# Side-chain swaps in a minibinder against an IstB-like domain

The binder covered a mostly helical surface of the IstB-like ATP-binding protein domain-containing protein from Prevotellaceae. This surface runs from a cluster of aromatic side chains, across a basic loop, to a short strand and a neighbouring helix.

Target sequence: MEVKDQSVFADVEKKEIFSIKIEDANGLLMRGLKFFTGEDAQWAPEYDEISDWLTDNKHKGLLCYGQCGRGKSLICEKIMPNIFRYYLRKNLIKFDGYEINDKRQLLRDCECSILIDDFGVEDVGKIYGETHNVFEEVVSLAEKRHQMLLLTTNLTLDEICDKYGERTLDRLRYLTRPVLFTGESFRK

The starting design was a two-helix minibinder of 66 residues: EDELERILLEVMRQLEEGVDVFREFLREVIGKADPEPPIEEYEELIDELIFEFEAILRRSRRRRRR

Folding the sequences together gives this model.
Amino acid sequence: MEVKDQSVFADVEKKEIFSIKIEDANGLLMRGLKFFTGEDAQWAPEYDEISDWLTDNKHKGLLCYGQCGRGKSLICEKIMPNIFRYYLRKNLIKFDGYEINDKRQLLRDCECSILIDDFGVEDVGKIYGETHNVFEEVVSLAEKRHQMLLLTTNLTLDEICDKYGERTLDRLRYLTRPVLFTGESFRK
Amino acid sequence: EDELERILLEVMRQLEEGVDVFREFLREVIGKADPEPPIEEYEELIDELIFEFEAILRRSRRRRRR
Repeated sequence: MEVKDQSVFADVEKKEIFSIKIEDANGLLMRGLKFFTGEDAQWAPEYDEISDWLTDNKHKGLLCYGQCGRGKSLICEKIMPNIFRYYLRKNLIKFDGYEINDKRQLLRDCECSILIDDFGVEDVGKIYGETHNVFEEVVSLAEKRHQMLLLTTNLTLDEICDKYGERTLDRLRYLTRPVLFTGESFRK
Repeated sequence: EDELERILLEVMRQLEEGVDVFREFLREVIGKADPEPPIEEYEELIDELIFEFEAILRRSRRRRRR
């Protein structure tokens, strides 16, 4: 007997990624930045895109990408889990990108919202001598499940295509809103 | 099986650590914007978050016993 239809982790009847509509998302994000980095936190232009996403995500997750990571992990790893908890009453389960091949089964079983921080650094997984890419599998499952994904990477979109293939990039464009981060790393 | 349970227990531990940060976030970020956050809803929310991880663990244990 499956207990999945009684689980708070599964929306077995959902047909789209859940909606986020937060009032004053700009103020919320700025206060979150100050909480984690201090009163001298500064607003980068790409944070306007993050604020727009929090205001109305249009049923998409979030893909923060770019070679310089001015705040990608800060926003996705530090700020967003707390926003999800309070405003959405949802867990955002974090995985570091380079560990995802070691955690394949947990990623396959996790139907909650998922954060993968810094994907693109993982080694290609091996199962019985076969090459296997867990990231591509996670993206494919998220499409089938209408699962909320938050993703960060230092790769460009072309590099994502080269590494994971055109089909996976197409799925990411369907599942997420891409936000390019271009600032210098100033942390930290 | 035992590896899956260990991974789920570690994720649960991460949630418990995040709960302390979340309490501080509520006080410093939410409470300063809305000084009357409902206390009973806070405790209920924390219980819901913990329950999600416990449900994953119980499901894993049932699959192993089959």

All structures and binding effects described here were computed, and none was measured in a laboratory.

At the start, the binder's first helix laid residues from V21 to I30 against the region around target F35, F36 and Y86, while I7 met target L106 and V11 met target I93. The second helix covered the target loop from R89 to N91. Each variant was made from the parent, meaning the best design up to that point. Residues belong to the binder unless marked as the target's.

## L26M + V29Q + A55F

Predicted affinity decreased sharply with L26M + V29Q + A55F, and the starting design remained the parent. L26 had rested on target Y86, and V29 on target R31 and F35, while A55 had no lasting contact. The variant could not be placed reliably. A polar glutamine may suit the site of V29 poorly, but its effect was not isolated.

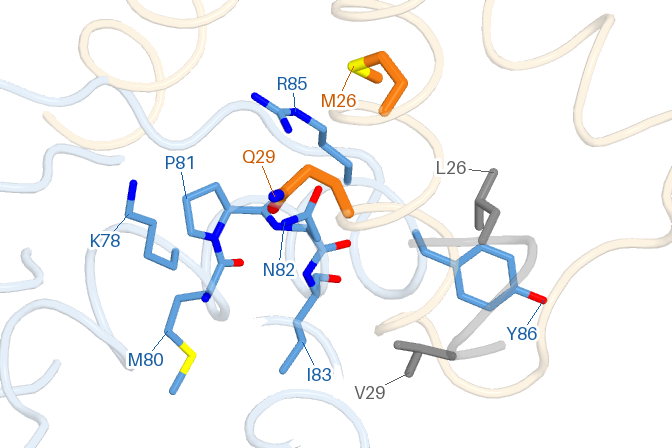
V29Q and L26M are overlaid on the parent's pose near target N82, R85 and Y86, with old side chains gray, new ones orange and target residues blue. These views use one predicted model apiece and draw its polar contacts as dashes; the discussion ignores those that don't recur across predictions.

## E28A + V29L + L49I

E28A + V29L + L49I was predicted to bind far worse and was dropped. E28 and V29 had both leaned on target F35, and L49 on target R85, K90 and N91. No dependable binding position emerged. Positions 29 and 49 stayed hydrophobic, so altered shape, or the shortening of E28, may have been responsible.

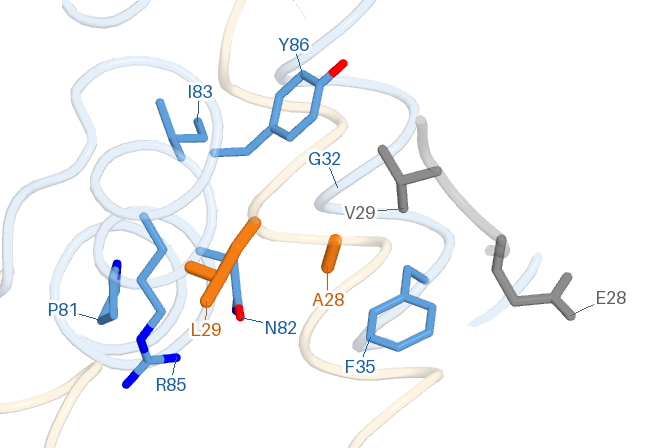
V29L and E28A are laid onto the parent's pose with target G32, F35 and Y86.

## E24R + E41M

With E24R + E41M, predicted affinity increased, and the variant became the parent. R24 lay against target F35 as the glutamate had. E41 had lacked a steady partner, whereas M41 reached target Y86 and R89. The binder shifted, and the salt bridge to target R89 passed from E48 to E44. Methionine plausibly helped by covering a ring and an arginine's nonpolar stem, though neither swap was tested alone.

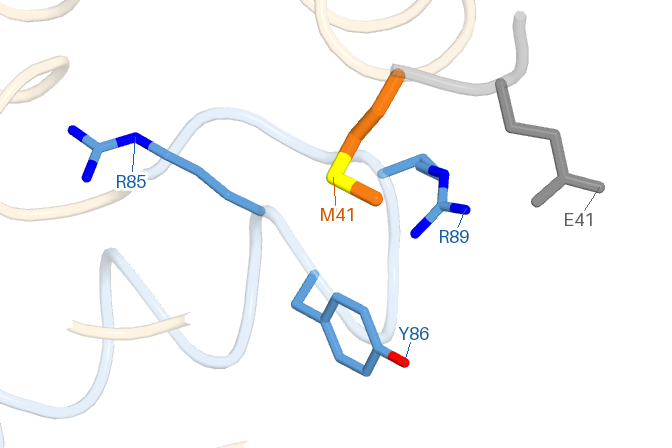
E41M is shown with target R85, Y86 and R89, the old binder laid onto the new pose.

## E48R

E48R was expected to be a weaker binder and was not kept. E48 had touched target K90 and C112 and hydrogen-bonded to target N91, including its backbone. R48 met target I93 instead, and the binder moved, separating I7, V11 and Q14 from target L106, I93 and K94, respectively. Arginine's side chain cannot accept hydrogen bonds as glutamate's does, which may have loosened the hold on the loop.

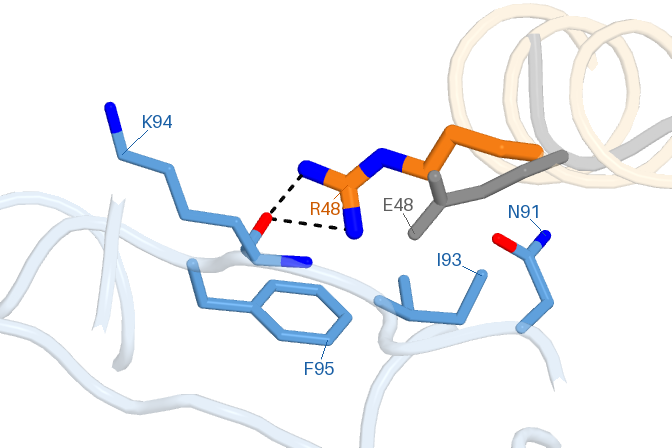
E48R appears beside target N91, I93 and K94, the old binder laid onto the new pose.

## E3D + I30P

E3D + I30P brought a large decrease in predicted affinity, so the parent stood. E3 had touched target Q105, and I30 had sat against target Y86 and Y87. The variant's placement was uncertain. Proline is the likelier cause, since it lacks the backbone hydrogen that a helix uses and could distort this end of the first helix.

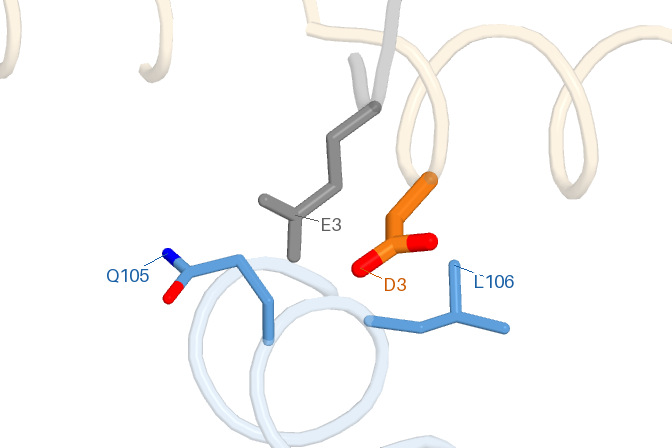
E3D is overlaid on the parent's pose near target Q105 and L106.

## L4K + F22M + R59I

The variant L4K + F22M + R59I was predicted to bind worse and was set aside. Position 4 had no steady contact in either form. M22 kept the phenylalanine's neighbours, target N82, R85 and Y86, but offered them no flat ring. I59 gave up the arginine's salt bridges to target D109 and E111. Either loss could account for the result.

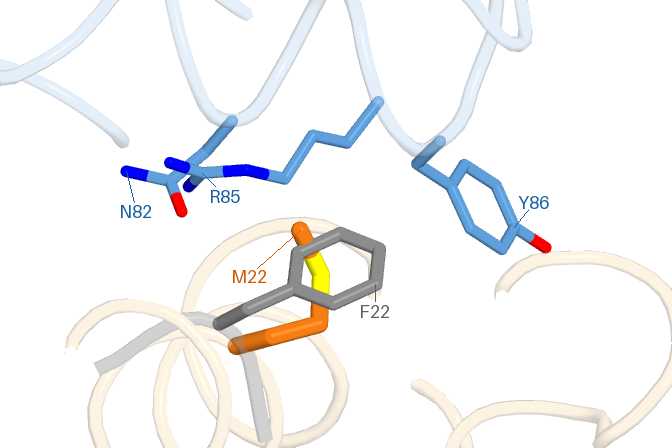
F22M is shown among target N82, R85 and Y86.

## E10L + L26N + K32I

Predicted affinity decreased greatly for E10L + L26N + K32I, which was discarded. L26 and K32 had both lain against target Y86, while E10 had only grazed target K103 and L106. No trustworthy arrangement was obtained. Asparagine is probably a poor substitute for leucine against an aromatic ring, although the other swaps may have contributed.

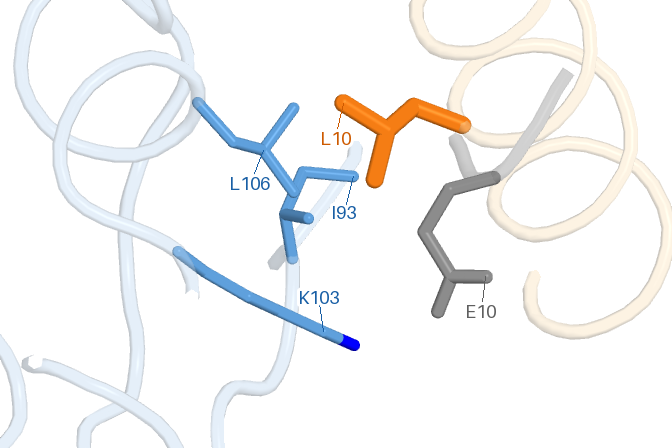
E10L is laid onto the parent's pose with target I93, K103 and L106.

## R24Y + F51K

R24Y + F51K left predicted affinity about the same, and the parent was retained. Y24 rested on target F35, as arginine and glutamate had before it. K51 lost the phenylalanine's contact with target A10, and K32 gained a hydrogen bond to target Y86. Both swapped positions appeared tolerant, unless their effects cancelled.

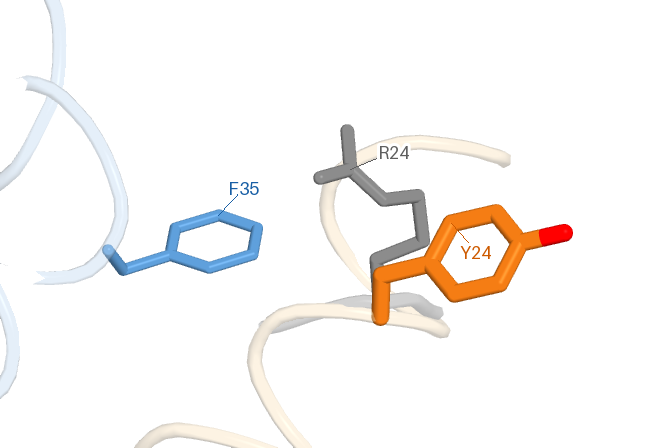
R24Y is shown next to target F35.

## F25W + K32R + L49E

F25W + K32R + L49E was expected to be a stronger binder, and all three swaps were carried forward. F25 had touched target F35 and N82, and the larger W25 also reached target G32, F36, I79 and I83. L49 had only brushed target N91, whereas E49 hydrogen-bonded to it and met target C112. R32 had less contact with target Y86 than the lysine. Fuller packing in the aromatic cluster and a polar partner for the loop are both plausible reasons for the gain.

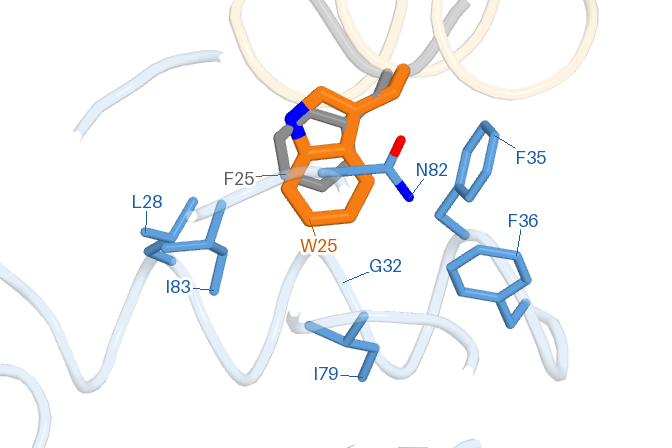
F25W is shown amid target G32, F35, F36, I79, N82 and I83.

## E28I + F51I + I56V

Predicted binding was essentially unchanged by E28I + F51I + I56V, which was not adopted. I28 still lay on target F35 and V56 on target E111, while I51 lost a contact with target F9. The glutamate's charge at position 28 seemed dispensable, perhaps because its carbon stem did the packing.

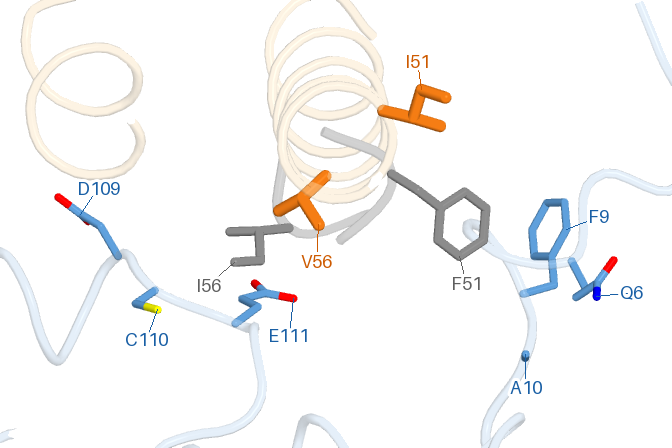
I56V and F51I appear with target F9, A10, D109 and E111.

## I7N

The single swap I7N was predicted to bind better and gave the new parent. I7 had lain against target D109, whereas N7 met target K103 as the binder shifted. L8 settled on target L106, and E10 formed a salt bridge with target K103, although it also approached the like-charged target E99. Some contacts were lost, including that of Q14 with target I93. A small polar residue may suit this charged edge better, with part of the benefit coming through its neighbours.

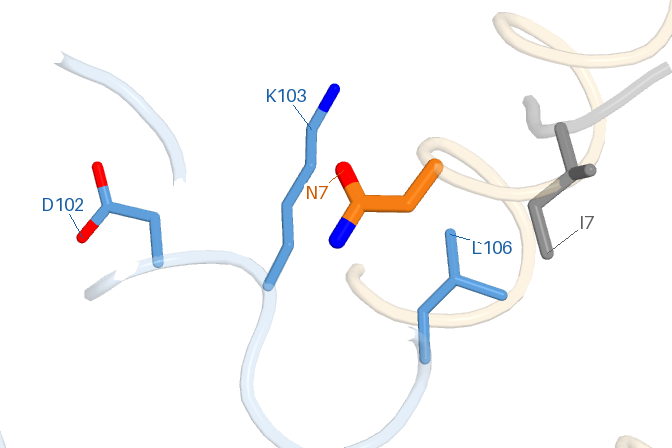
I7N is shown with target D102, K103 and L106, the old binder laid onto the new pose.

## W25L + L26Q + E52K

W25L + L26Q + E52K was expected to be a much weaker binder and was dropped. W25 had filled the space around target F35 and I83, L26 had covered target Y86, and E52 had no steady partner. The variant had no reliable placement. Shrinking one hydrophobic residue while making its neighbour polar probably undermined this patch.

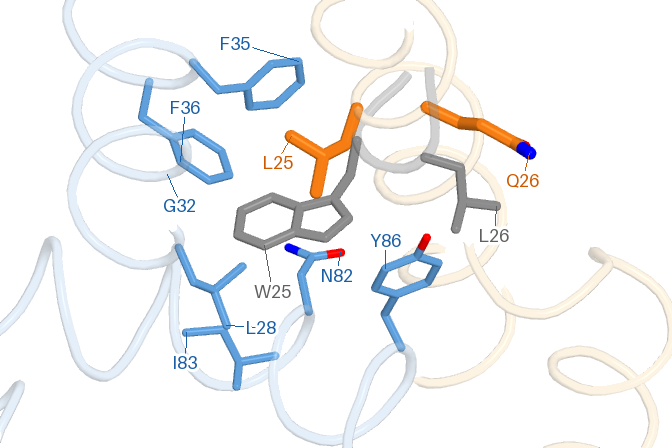
W25L and L26Q are shown with target F35, F36, I83 and Y86.

## I46Q

I46Q decreased predicted affinity, leaving the parent in place. I46 had only skimmed target N91, and Q46 made no lasting contact. Farther away, W25 exchanged target G32, F36 and I79 for target L28 and Y86. The contacts give no clear explanation, though isoleucine may have supported the binder's own fold.

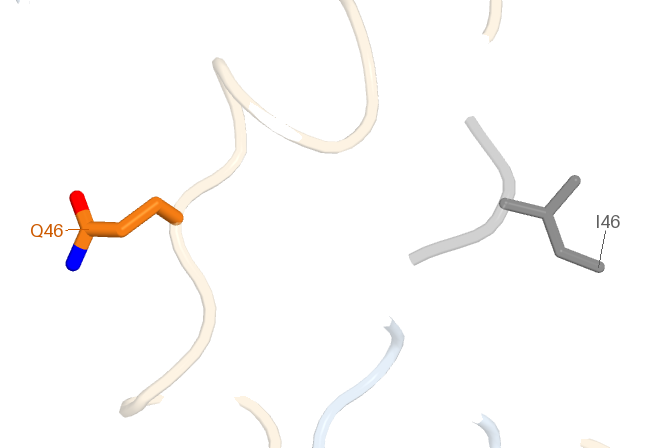
I46Q is shown with the old binder laid onto the new pose and no target residue near enough to draw.

## W25H + M41D

For W25H + M41D, predicted affinity decreased steeply, and neither swap was kept. W25 had occupied the aromatic cluster and M41 had lain along target R89, but the variant could not be positioned with confidence. Both replacements are smaller and more polar, so lost packing probably outweighed any attraction between the aspartate and the basic loop.

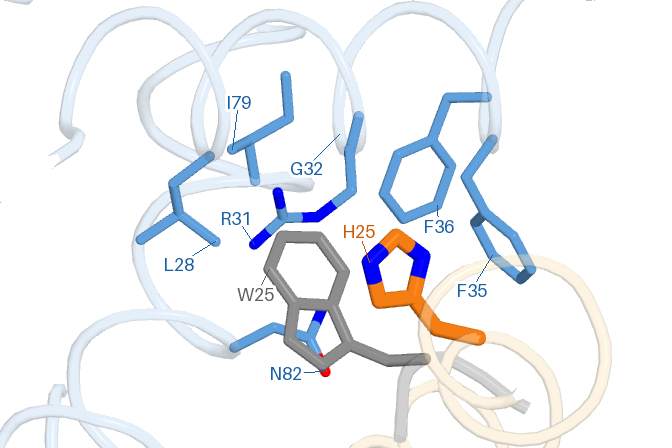
W25H appears among target G32, F35, F36, I79 and N82.

## V11I + I39V + I50R

Predicted affinity increased with V11I + I39V + I50R, which became the parent. V11 had touched target I93, and the slightly larger I11 also reached target F95 and L106. Positions 39 and 50 had no steady target contact before or after, so better filling at position 11 is a likely but unisolated cause. W25 gained target Y86 and lost target G32, F36 and I79, suggesting that those same losses did not by themselves explain I46Q.

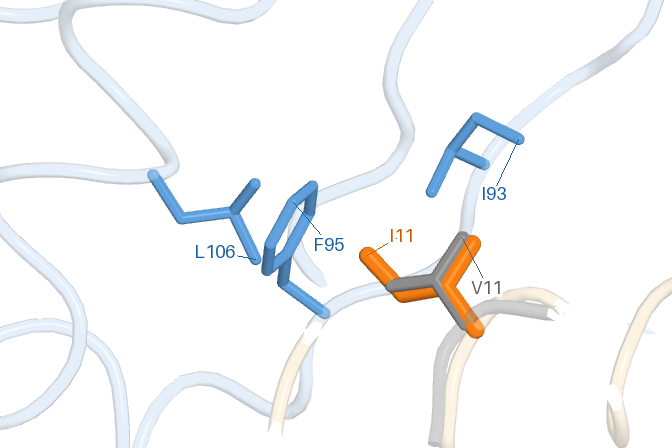
V11I is shown against target I93, F95 and L106.

## L15Q + L45M + F51R

L15Q + L45M + F51R was predicted to bind worse and was not carried forward. Q15 kept the leucine's contact with target I93 but lost target N91, which M45 picked up alongside target R89 and K90. Position 51 remained without a steady partner. A polar glutamine beside hydrophobic target I93 may have been costly, but these small changes leave the cause open.

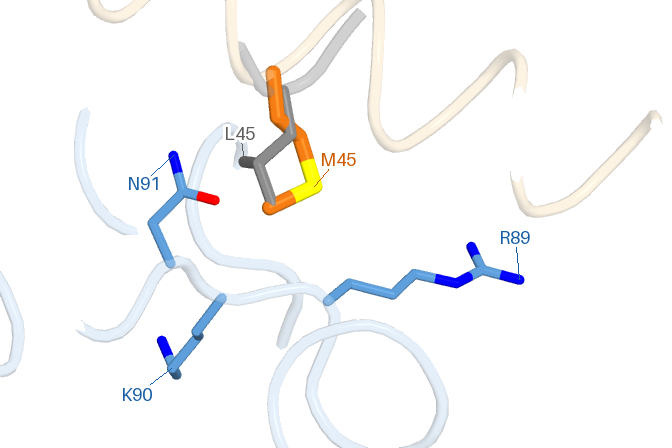
L45M is shown beside target R89, K90 and N91.

## E1M + M12I + R32I

E1M + M12I + R32I was predicted to bind about as well as the parent, which stayed. Positions 1 and 12 had no steady contact in either form. I32 lost the arginine's contact with target Y86, and L15 parted from target I93, suggesting that neither contact was essential.

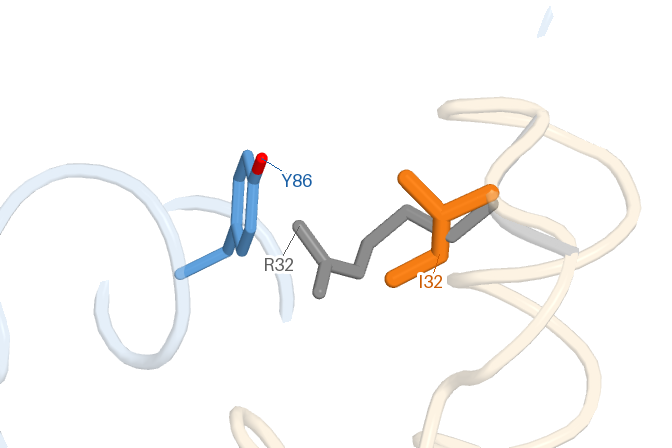
R32I is shown near target Y86.

## G18D + E44P + F51M

A large decrease in predicted affinity followed G18D + E44P + F51M, and the variant was discarded. G18 had grazed target R85, and D18 formed a salt bridge with target K94. P44 lost a faint contact with target R89, and position 51 still had no steady partner. Elsewhere, E10 lost its salt bridge to target K103, P38 left target Y86, and Y42 lost its hydrogen bond to target R85. Proline may have distorted the second helix, or aspartate may have crowded a space suited to glycine.

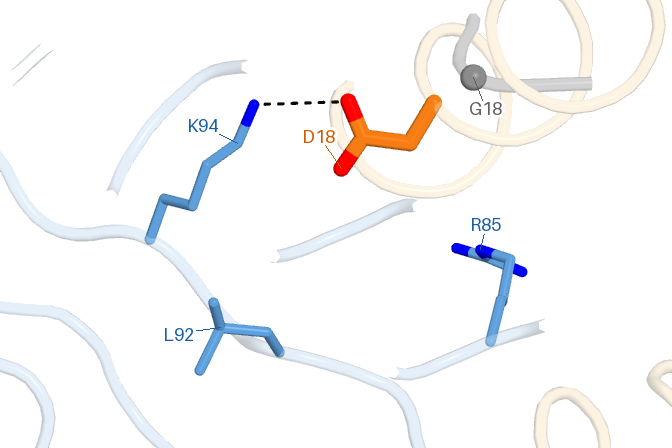
G18D appears with target R85, L92 and K94.

## The resulting design

The best design combined I7N + V11I + E24R + F25W + K32R + I39V + E41M + L49E + I50R. It was predicted to bind far better than the start, with a confidently modelled interface.

Final sequence: EDELERNLLEIMRQLEEGVDVFRRWLREVIGRADPEPPVEMYEELIDEERFEFEAILRRSRRRRRR

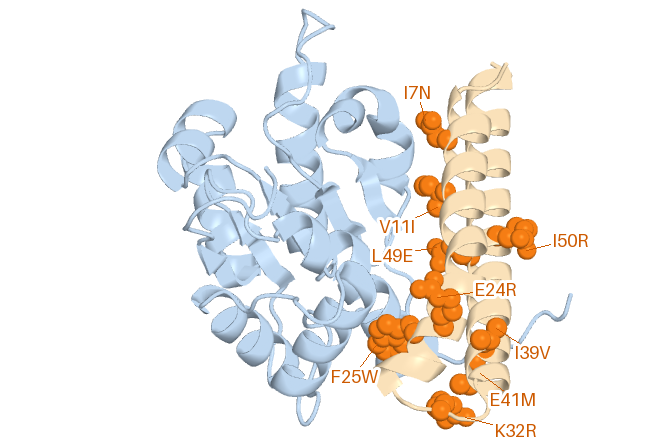
The whole final complex is shown with the target pale blue, the binder pale orange and side chains that differ from the start as orange spheres.

## What this target wants from a binder

The predictions favored bulky hydrophobic side chains against the patch formed by target F35, N82, I83 and Y86. W25 lay at its centre, supported by F22, L26, V29 and I30. A second hydrophobic patch, target I93, F95 and L106, was well served by I11, with L4 and L8 nearby. At its charged edge, asparagine was preferred to isoleucine at position 7, with E10 paired to target K103.

Along the target loop from R89 to N91, the favored designs combined nonpolar packing from M41 and L45 with glutamates at positions 48 and 49, while Y42 hydrogen-bonded to nearby target R85. Positions 24, 28, 32 and 51 appeared more forgiving.

The clearest things to avoid, each tested alone, were arginine at position 48 and glutamine at position 46. Combined swaps also argued against smaller or more polar residues at position 25, replacing L26 or V29, and introducing proline at helical positions 30 or 44. A new salt bridge was not enough to preserve predicted affinity when established contacts were lost with it.